Side-chain requirements of a minibinder against a Streptomyces DUF6884 domain-containing protein

The surface covered by the binder on the target, a DUF6884 domain-containing protein from Streptomyces, was formed by several loops and their adjoining helices. It presented aromatic and aliphatic side chains, exposed backbone around several glycines, and a scattering of arginines. The binder was a 69-residue protein of three helices.

Target sequence: MTATRLVVIPCAARKLDHPAPAGELYVGSYHRACRAAADRLIVDGGTLLILSDLHGFVRTTQVLQPYDTRPGDPDGVTVDRLREQAGELGVDQAEDVIVLAGRFYVGHCREVWPHALTPLIGVGMGIGRQLQRLAAIRDGRDPRHYV

Starting binder sequence: SELKEFLEDLDRKSGGLGFYPEGEDLLEDSIRRARRMRSRRERRRFLDEMRREFARKFEEFRERVARHR

Predicted complex (target, then binder):
């Protein structure tokens, strides 16, 4: 009965122009900040998933074609599909879930894990403060400090 | 200052961080470019332009999300 840590980070609009593993495909600076914090959070074990606007939850090793689907587009992943994926990935019952993202992606993730920690959400949490928190987590700050 | 004001204004207009990744990347790129500008006047003009671009993208995002609720 070990709590396996799950960290979810968002994709980015800026992508490589050729197929690549998801962990390399997204080249936006916000995504990279989320990735650095996530890597620190799972240094002692855990699962990292990227929430793709088109593909839903993907592992960093999964090769994807670059795509143009934007948040809210009609071909975007549904919450029902995200729930299915969580089951397929074996993380639907995860208890230690941390979502490093803004409100749109947090909203999707909370439909799957209602009690996920969301350190970047809150009153006054603009992009600058989000980046500060991500850097602090990368450097070892416990994300529960921000809840 | 001009940068702090810019960030606070965008946060108010976005309802406190409903940003999608494309909007967040644009914001970070805008901050990076603004920091490299030599003159205060040039920086303010650039940030005003970015406010308009961000507002446009955010309205498009809101409309997309509203269609699927």
């Amino acid at each position: 009965m070990t709590a396996t840590r799950l960290v979810v980070i968002p994709c980015a609009a800026r992508k490589l122009d050729h197929p690549a593993p998801a962990g390399e495909l997204y080249v936006g600076s916000y995504h990279r900040a989320c990735r650095a914090a996530a890597d620190r959070l799972i240094v002692d074990g855990g699962t990292l998933l990227i929430l793709s606007d088109l593909h839903g939850f993907v592992r960093t090793t999964q090769v994807l074609q670059p795509y143009d689907t934007r948040p809210g587009d009609p071909d975007g992943v549904t919450v029902d599909r995200l729930r299915e994926q969580a089951g397929e990935l074996g993380v639907d019952q995860a208890e230690d879930v941390i979502v490093l993202a803004g409100r749109f992606y947090v909203g999707h993730c909370r439909e799957v894990w209602p009690h996920a920690l969301t350190p970047l959400i809150g009153v006054g949490m603009g992009i600058g403060r989000q980046l500060q928190r991500l850097a602090a987590i990368r450097d070892g700050r416990d994300p529960r400090h921000y809840v | 200052s001009e940068l702090k004001e810019f960030l606070e204004d965008l946060d108010r207009k976005s309802g406190g961080l409903g940003f999608y990744p494309e909007g967040e990347d644009l914001l970070e790129d805008s901050i990076r470019r603004a920091r490299r500008m030599r003159s205060r006047r040039e920086r303010r003009r650039f940030l005003d332009e970015m406010r308009r671009e961000f507002a446009r993208k955010f309205e498009e995002f809101r409309e997309r999300v509203a269609r699927h609720r």

All structures and all gains or losses in binding were computed, and none was checked experimentally. Each variant was made from, and compared with, the best design so far, termed the reference.

In the starting model, the binder's second helix ran across the site, with L17 hydrogen bonded backbone to backbone with target R103, and P21 resting on target A12, P71 and Y105. From the third helix, F61 and V65 met target F104, while R64 engaged the target loop from R70 to D73.

The first variant, D11K/E22K, ranked lower than the starting design. Binder D11 had rested on target G126, and E22 had grazed target A13 and R70. Two charge reversals may have been unfavorable near an arginine-bearing surface, but the variant could not be placed reliably.

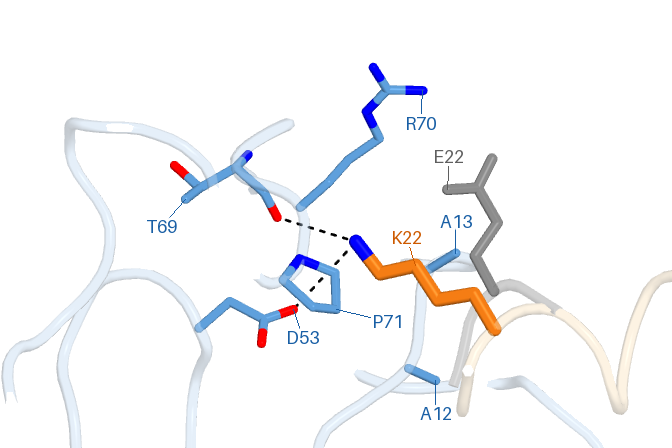
E22K near target A13 and R70, with the old side chain in gray, the new one in orange and target residues in blue. Throughout, dashed lines are the polar contacts of just the one model drawn; the discussion ignores those that don't recur across predictions.

E22R/F61A was predicted to be deleterious. No dependable complex emerged, although alanine removed a ring that had lain against target P71 and F104, and arginine introduced a like charge near target R70.

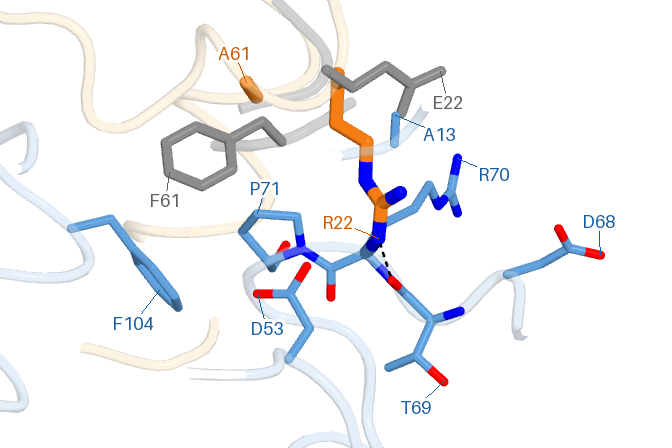
E22R and F61A with target A13, R70, P71 and F104.

E24V was predicted to be neutral and was not retained. Valine kept the glutamate's contact with target Y30 and added target I127, while binder D25 gained a hydrogen bond to the backbone of target R14. These additional contacts brought no evident advantage.

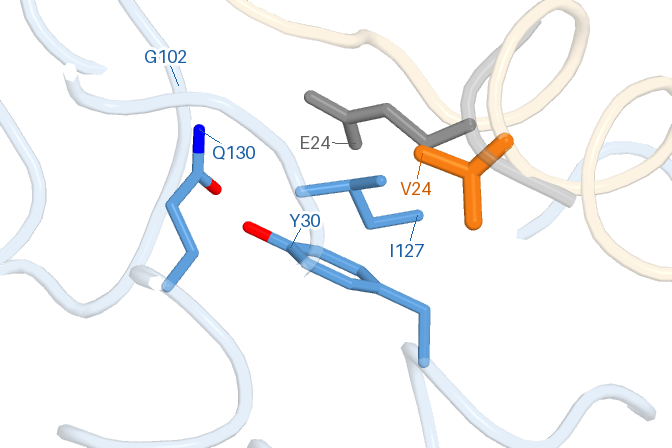
E24V beside target Y30 and I127.

G18Y/F19Y/R64Y ranked lower, and its binding mode was uncertain. Binder G18 and F19 had made only marginal contact, whereas R64 had formed a salt bridge with target D73 and a hydrogen bond to the backbone of target P71. Losing the arginine or crowding position 18 could each have contributed.

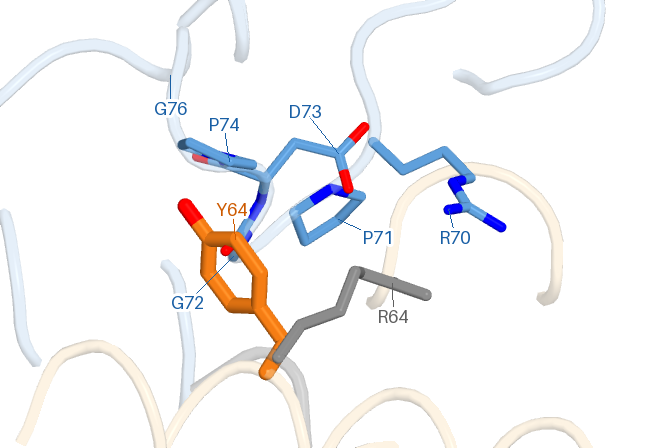
R64Y near target R70 to D73, with the variant laid onto the earlier design's pose.

L27I/F61D was expected to reduce affinity. Binder L27 had touched target I127, and aspartate put a charge where F61 had met nonpolar target P71 and F104. Without a trustworthy model, this mismatch remained a conjecture.

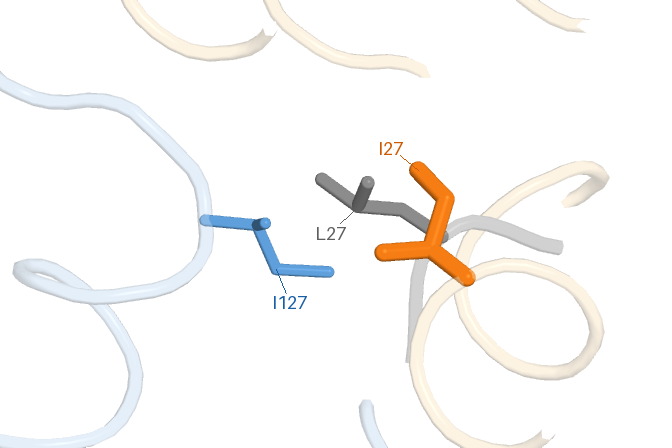
L27I beside target I127.

L17W/G18Q/F61H ranked below the reference and yielded no well-defined complex. It enlarged two binder residues near target R103 and made position 61 more polar. Every variant lacking F61 had thus fared worse, though none altered that position alone.

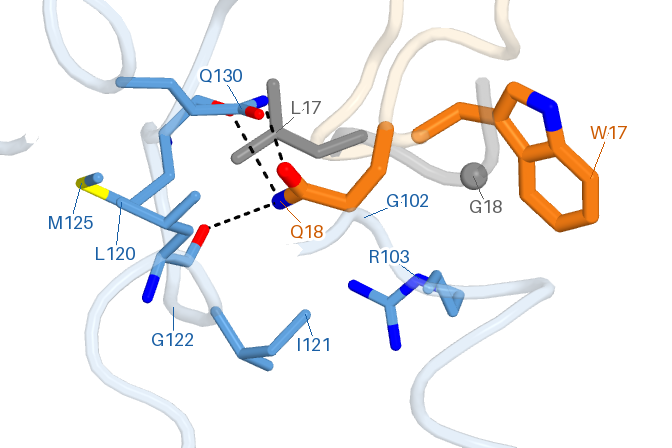
L17W and G18Q with target G102, R103 and M125.

G16D was predicted to be strongly beneficial and became the reference. This loop glycine had only skirted target R103 and G122. Aspartate formed a salt bridge and a backbone hydrogen bond with target R103, bonded to the backbone of G122 and lay against I121 and M125. The binder shifted, bringing its Y20 onto target I127 and its P21 onto target Y30. Pairing a carboxylate with the arginine plausibly anchored the loop.

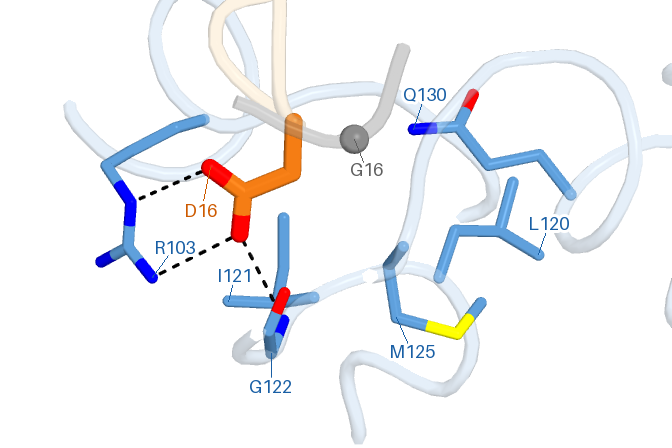
G16D with target R103, I121, G122 and M125, the old binder laid onto the new pose.

On this background, G18T ranked far lower. Where glycine had made little contact, threonine hydrogen bonded to the backbone of target G102. However, binder L17 lost its backbone bonds to target R103 and F104, and D16 its packing against R103, suggesting that the new bond came at its neighbors' expense.

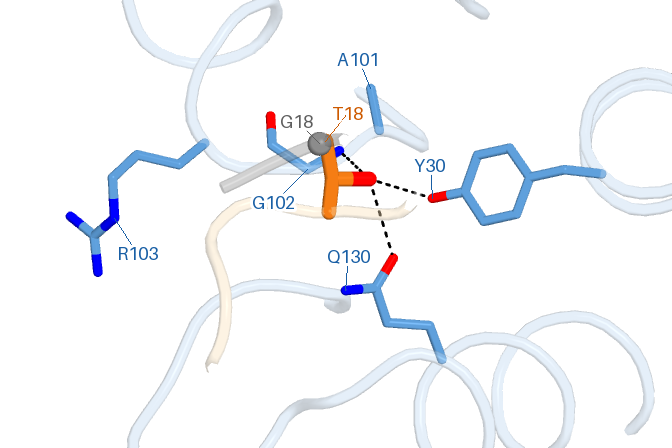
G18T near target A101, G102 and R103.

K4R/G18T/P21Q was expected to enhance affinity greatly, and all three replacements were carried forward. Binder Q21 preserved the proline's contact with target Y30 and added a hydrogen bond to the backbone of target C11. Binder T18 now nestled against target P71, F104 and Y105, while position 4 made no persistent contact before or after. Since G18T alone had been unfavorable, context evidently mattered; exchanging the rigid proline may have let threonine settle differently.

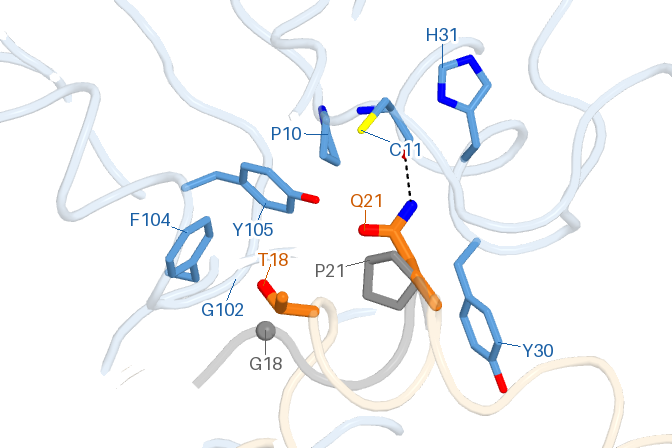
P21Q and G18T with target C11, Y30, F104 and Y105.

Q21W ranked far below the new reference. Tryptophan spread over target A12, A13, Y30, P71 and Y105 but gave up the bond to C11, and the contacts of binder D16 were rearranged. A slender polar side chain apparently suited this position better than broad aromatic coverage.

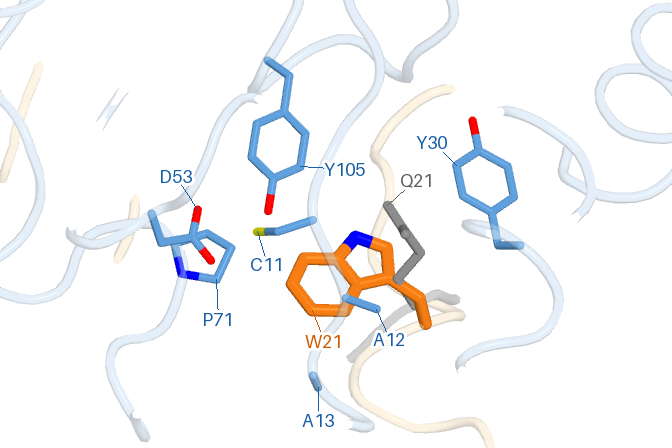
Q21W among target C11, A12, A13, Y30, P71 and Y105.

G23A/H68R was predicted to be beneficial and was adopted as the reference. The contacts did not explain this: binder position 23 had no lasting target partner, and R68 lost the histidine's contacts with target G72, F104 and H108. Alanine may have stabilized the second helix, but the replacements were not tested separately.

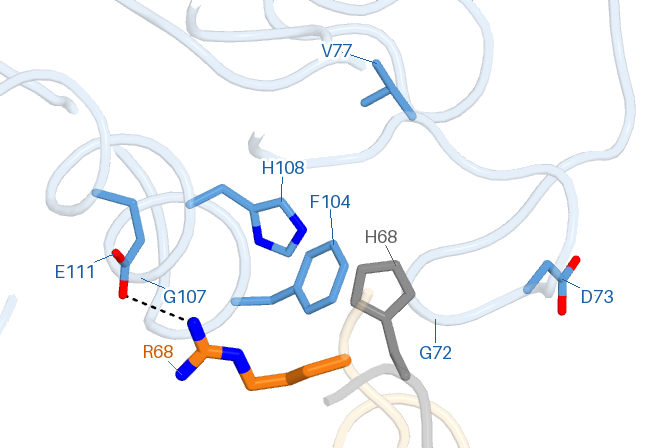
H68R with target G72, F104 and H108.

A large reduction in affinity was expected for L17Y/T18E/Y20F. Binder L17 had fitted against target Y30, A101 and I127, with its backbone bonded to Q130; tyrosine reached P10 but lost A101 and that bond. Binder E18 bonded to the target backbone at G102 and Y105 while leaving P71 and F104, and F20 lost target Y30. Any of these changes could have been responsible.

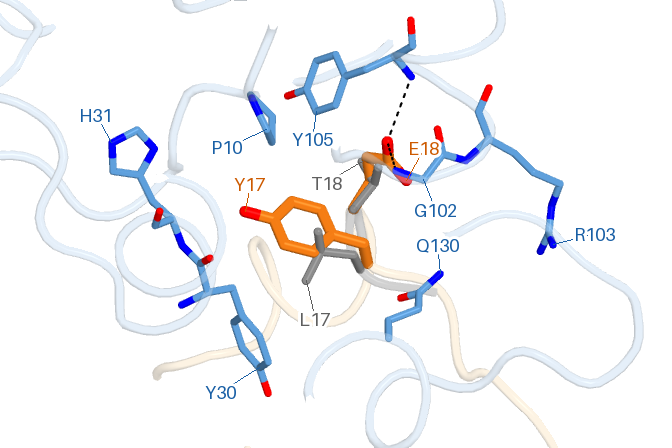
L17Y and T18E with target P10, Y30, G102 and Y105.

Q21Y/E60I/R69E ranked much lower. In a shifted complex, binder Y21 met target A13 and P71 instead of C11 and Y30, and I60 could not maintain the glutamate's salt bridge with target R70. Binder position 69 had no regular partner in either form. The result was consistent with aromatic bulk being unsuitable at position 21.

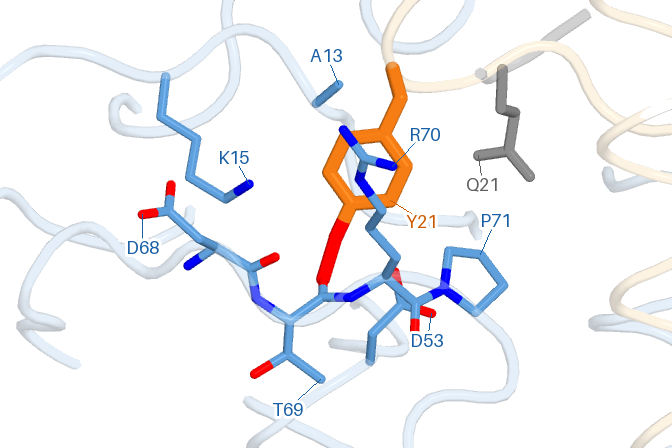
Q21Y near target A13 and P71, the old binder laid onto the new pose.

L17Q/R69I was predicted to be strongly deleterious. Binder Q17 bonded to the backbone of target G102 but left A101 and I127, and binder D16 lost its packing on G102 and R103. Because position 69 remained disengaged, losing the nonpolar leucine was the likelier cause.

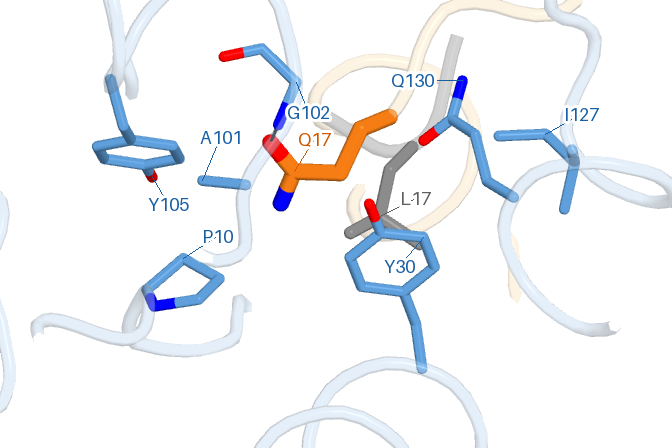
L17Q among target Y30, A101, G102 and I127.

G15Q/D16Q/E28Y fell far below the reference in rank. Binder position 15 remained peripheral, but Q16 only brushed target R103, and Y28 exchanged a salt bridge with target R14 for contact with S29. Removing two acidic partners of target arginines offered a plausible explanation.

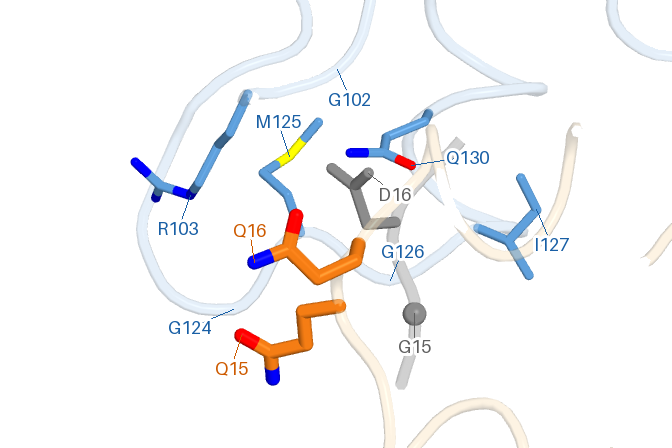
D16Q and G15Q with target R103, M125 and Q130.

L17F/T18E was expected to reduce affinity sharply. Binder F17 lay on target R103 and F104, while E18 took over the leucine's former partners, target Y30 and A101. Its new hydrogen bonds to the target backbone may not have repaid the cost of withdrawing a carboxylate from water.

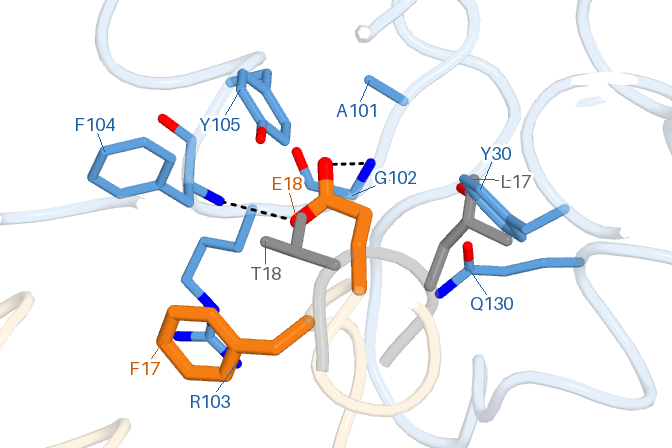
T18E and L17F with target Y30, A101, R103 and F104.

L17H/R64F ranked far lower. It removed both the leucine that met target Y30 and I127 and the arginine that bonded to the backbone of target P71. The modelled placement was too uncertain to show what took their place.

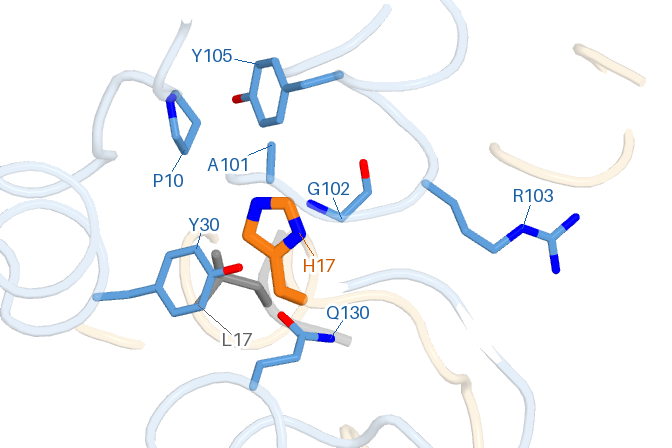
L17H near target Y30, A101 and Q130.

For L17H/R69L, the predicted effect was strongly deleterious. Binder H17 rested on target R103, away from the leucine's site, and D16 lost its bond to the R103 backbone. A new contact between binder L69 and target F104 evidently did not compensate.

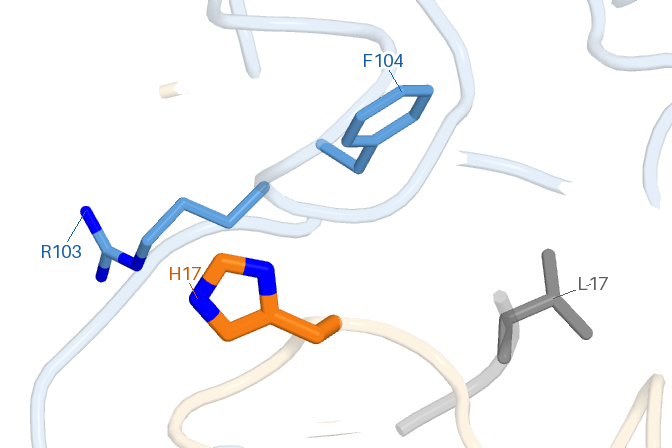
L17H with target R103 and F104, the old binder laid onto the new pose.

L17P/T18Y/Q21N ranked much lower. Binder P17 retained target Y30 and I127 but lost the bond to Q130, and Y18 spread onto target P10 and Y30 as binder Y20 lost contact with the latter. Binder N21, shorter than glutamine, made no bond to target C11. The individual effects could not be separated.

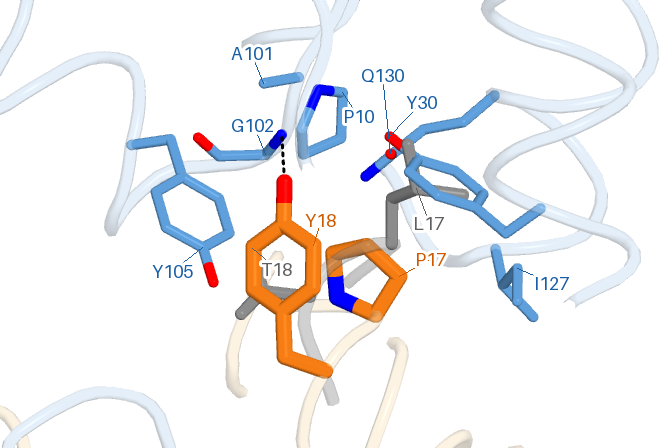
T18Y and L17P with target P10, Y30, Y105 and Q130.

The best design overall therefore carried K4R/G16D/G18T/P21Q/G23A/H68R. It ranked far higher than the starting design, and its interface was predicted with confidence.

Final binder sequence: SELREFLEDLDRKSGDLTFYQEAEDLLEDSIRRARRMRSRRERRRFLDEMRREFARKFEEFRERVARRR

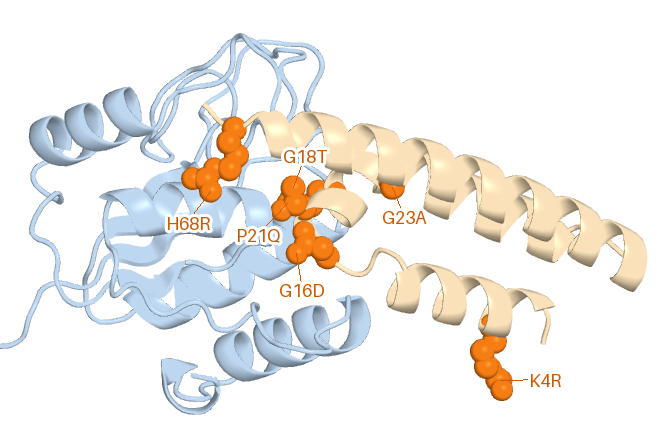
The final complex, with the target in pale blue, the binder in pale orange and side chains differing from the start as orange spheres.

Taken together, the predictions favored an interface centered on binder positions 16 to 21. Aspartate at 16, paired with target R103, had the clearest support as a single replacement. Beside it, the preferred arrangement placed leucine at 17 against target Y30, A101 and I127, a compact threonine at 18 against P71, F104 and Y105, tyrosine at 20 against Y30 and I127, and glutamine at 21 within reach of the C11 backbone. Threonine was favored only when introduced together with P21Q and K4R. Around this center, binder E24, D25 and E28 complemented target R14, binder E60 paired with target R70, and binder R64 and V65 covered the target surface at P71, G72 and F104.

The predictions disfavored aromatic bulk at position 21 and, on the evidence of combined replacements, exchanging L17 or F61, enlarging T18, or removing the acids that faced target arginines. They favored preserving the fit of the central segment over adding contacts that displaced it.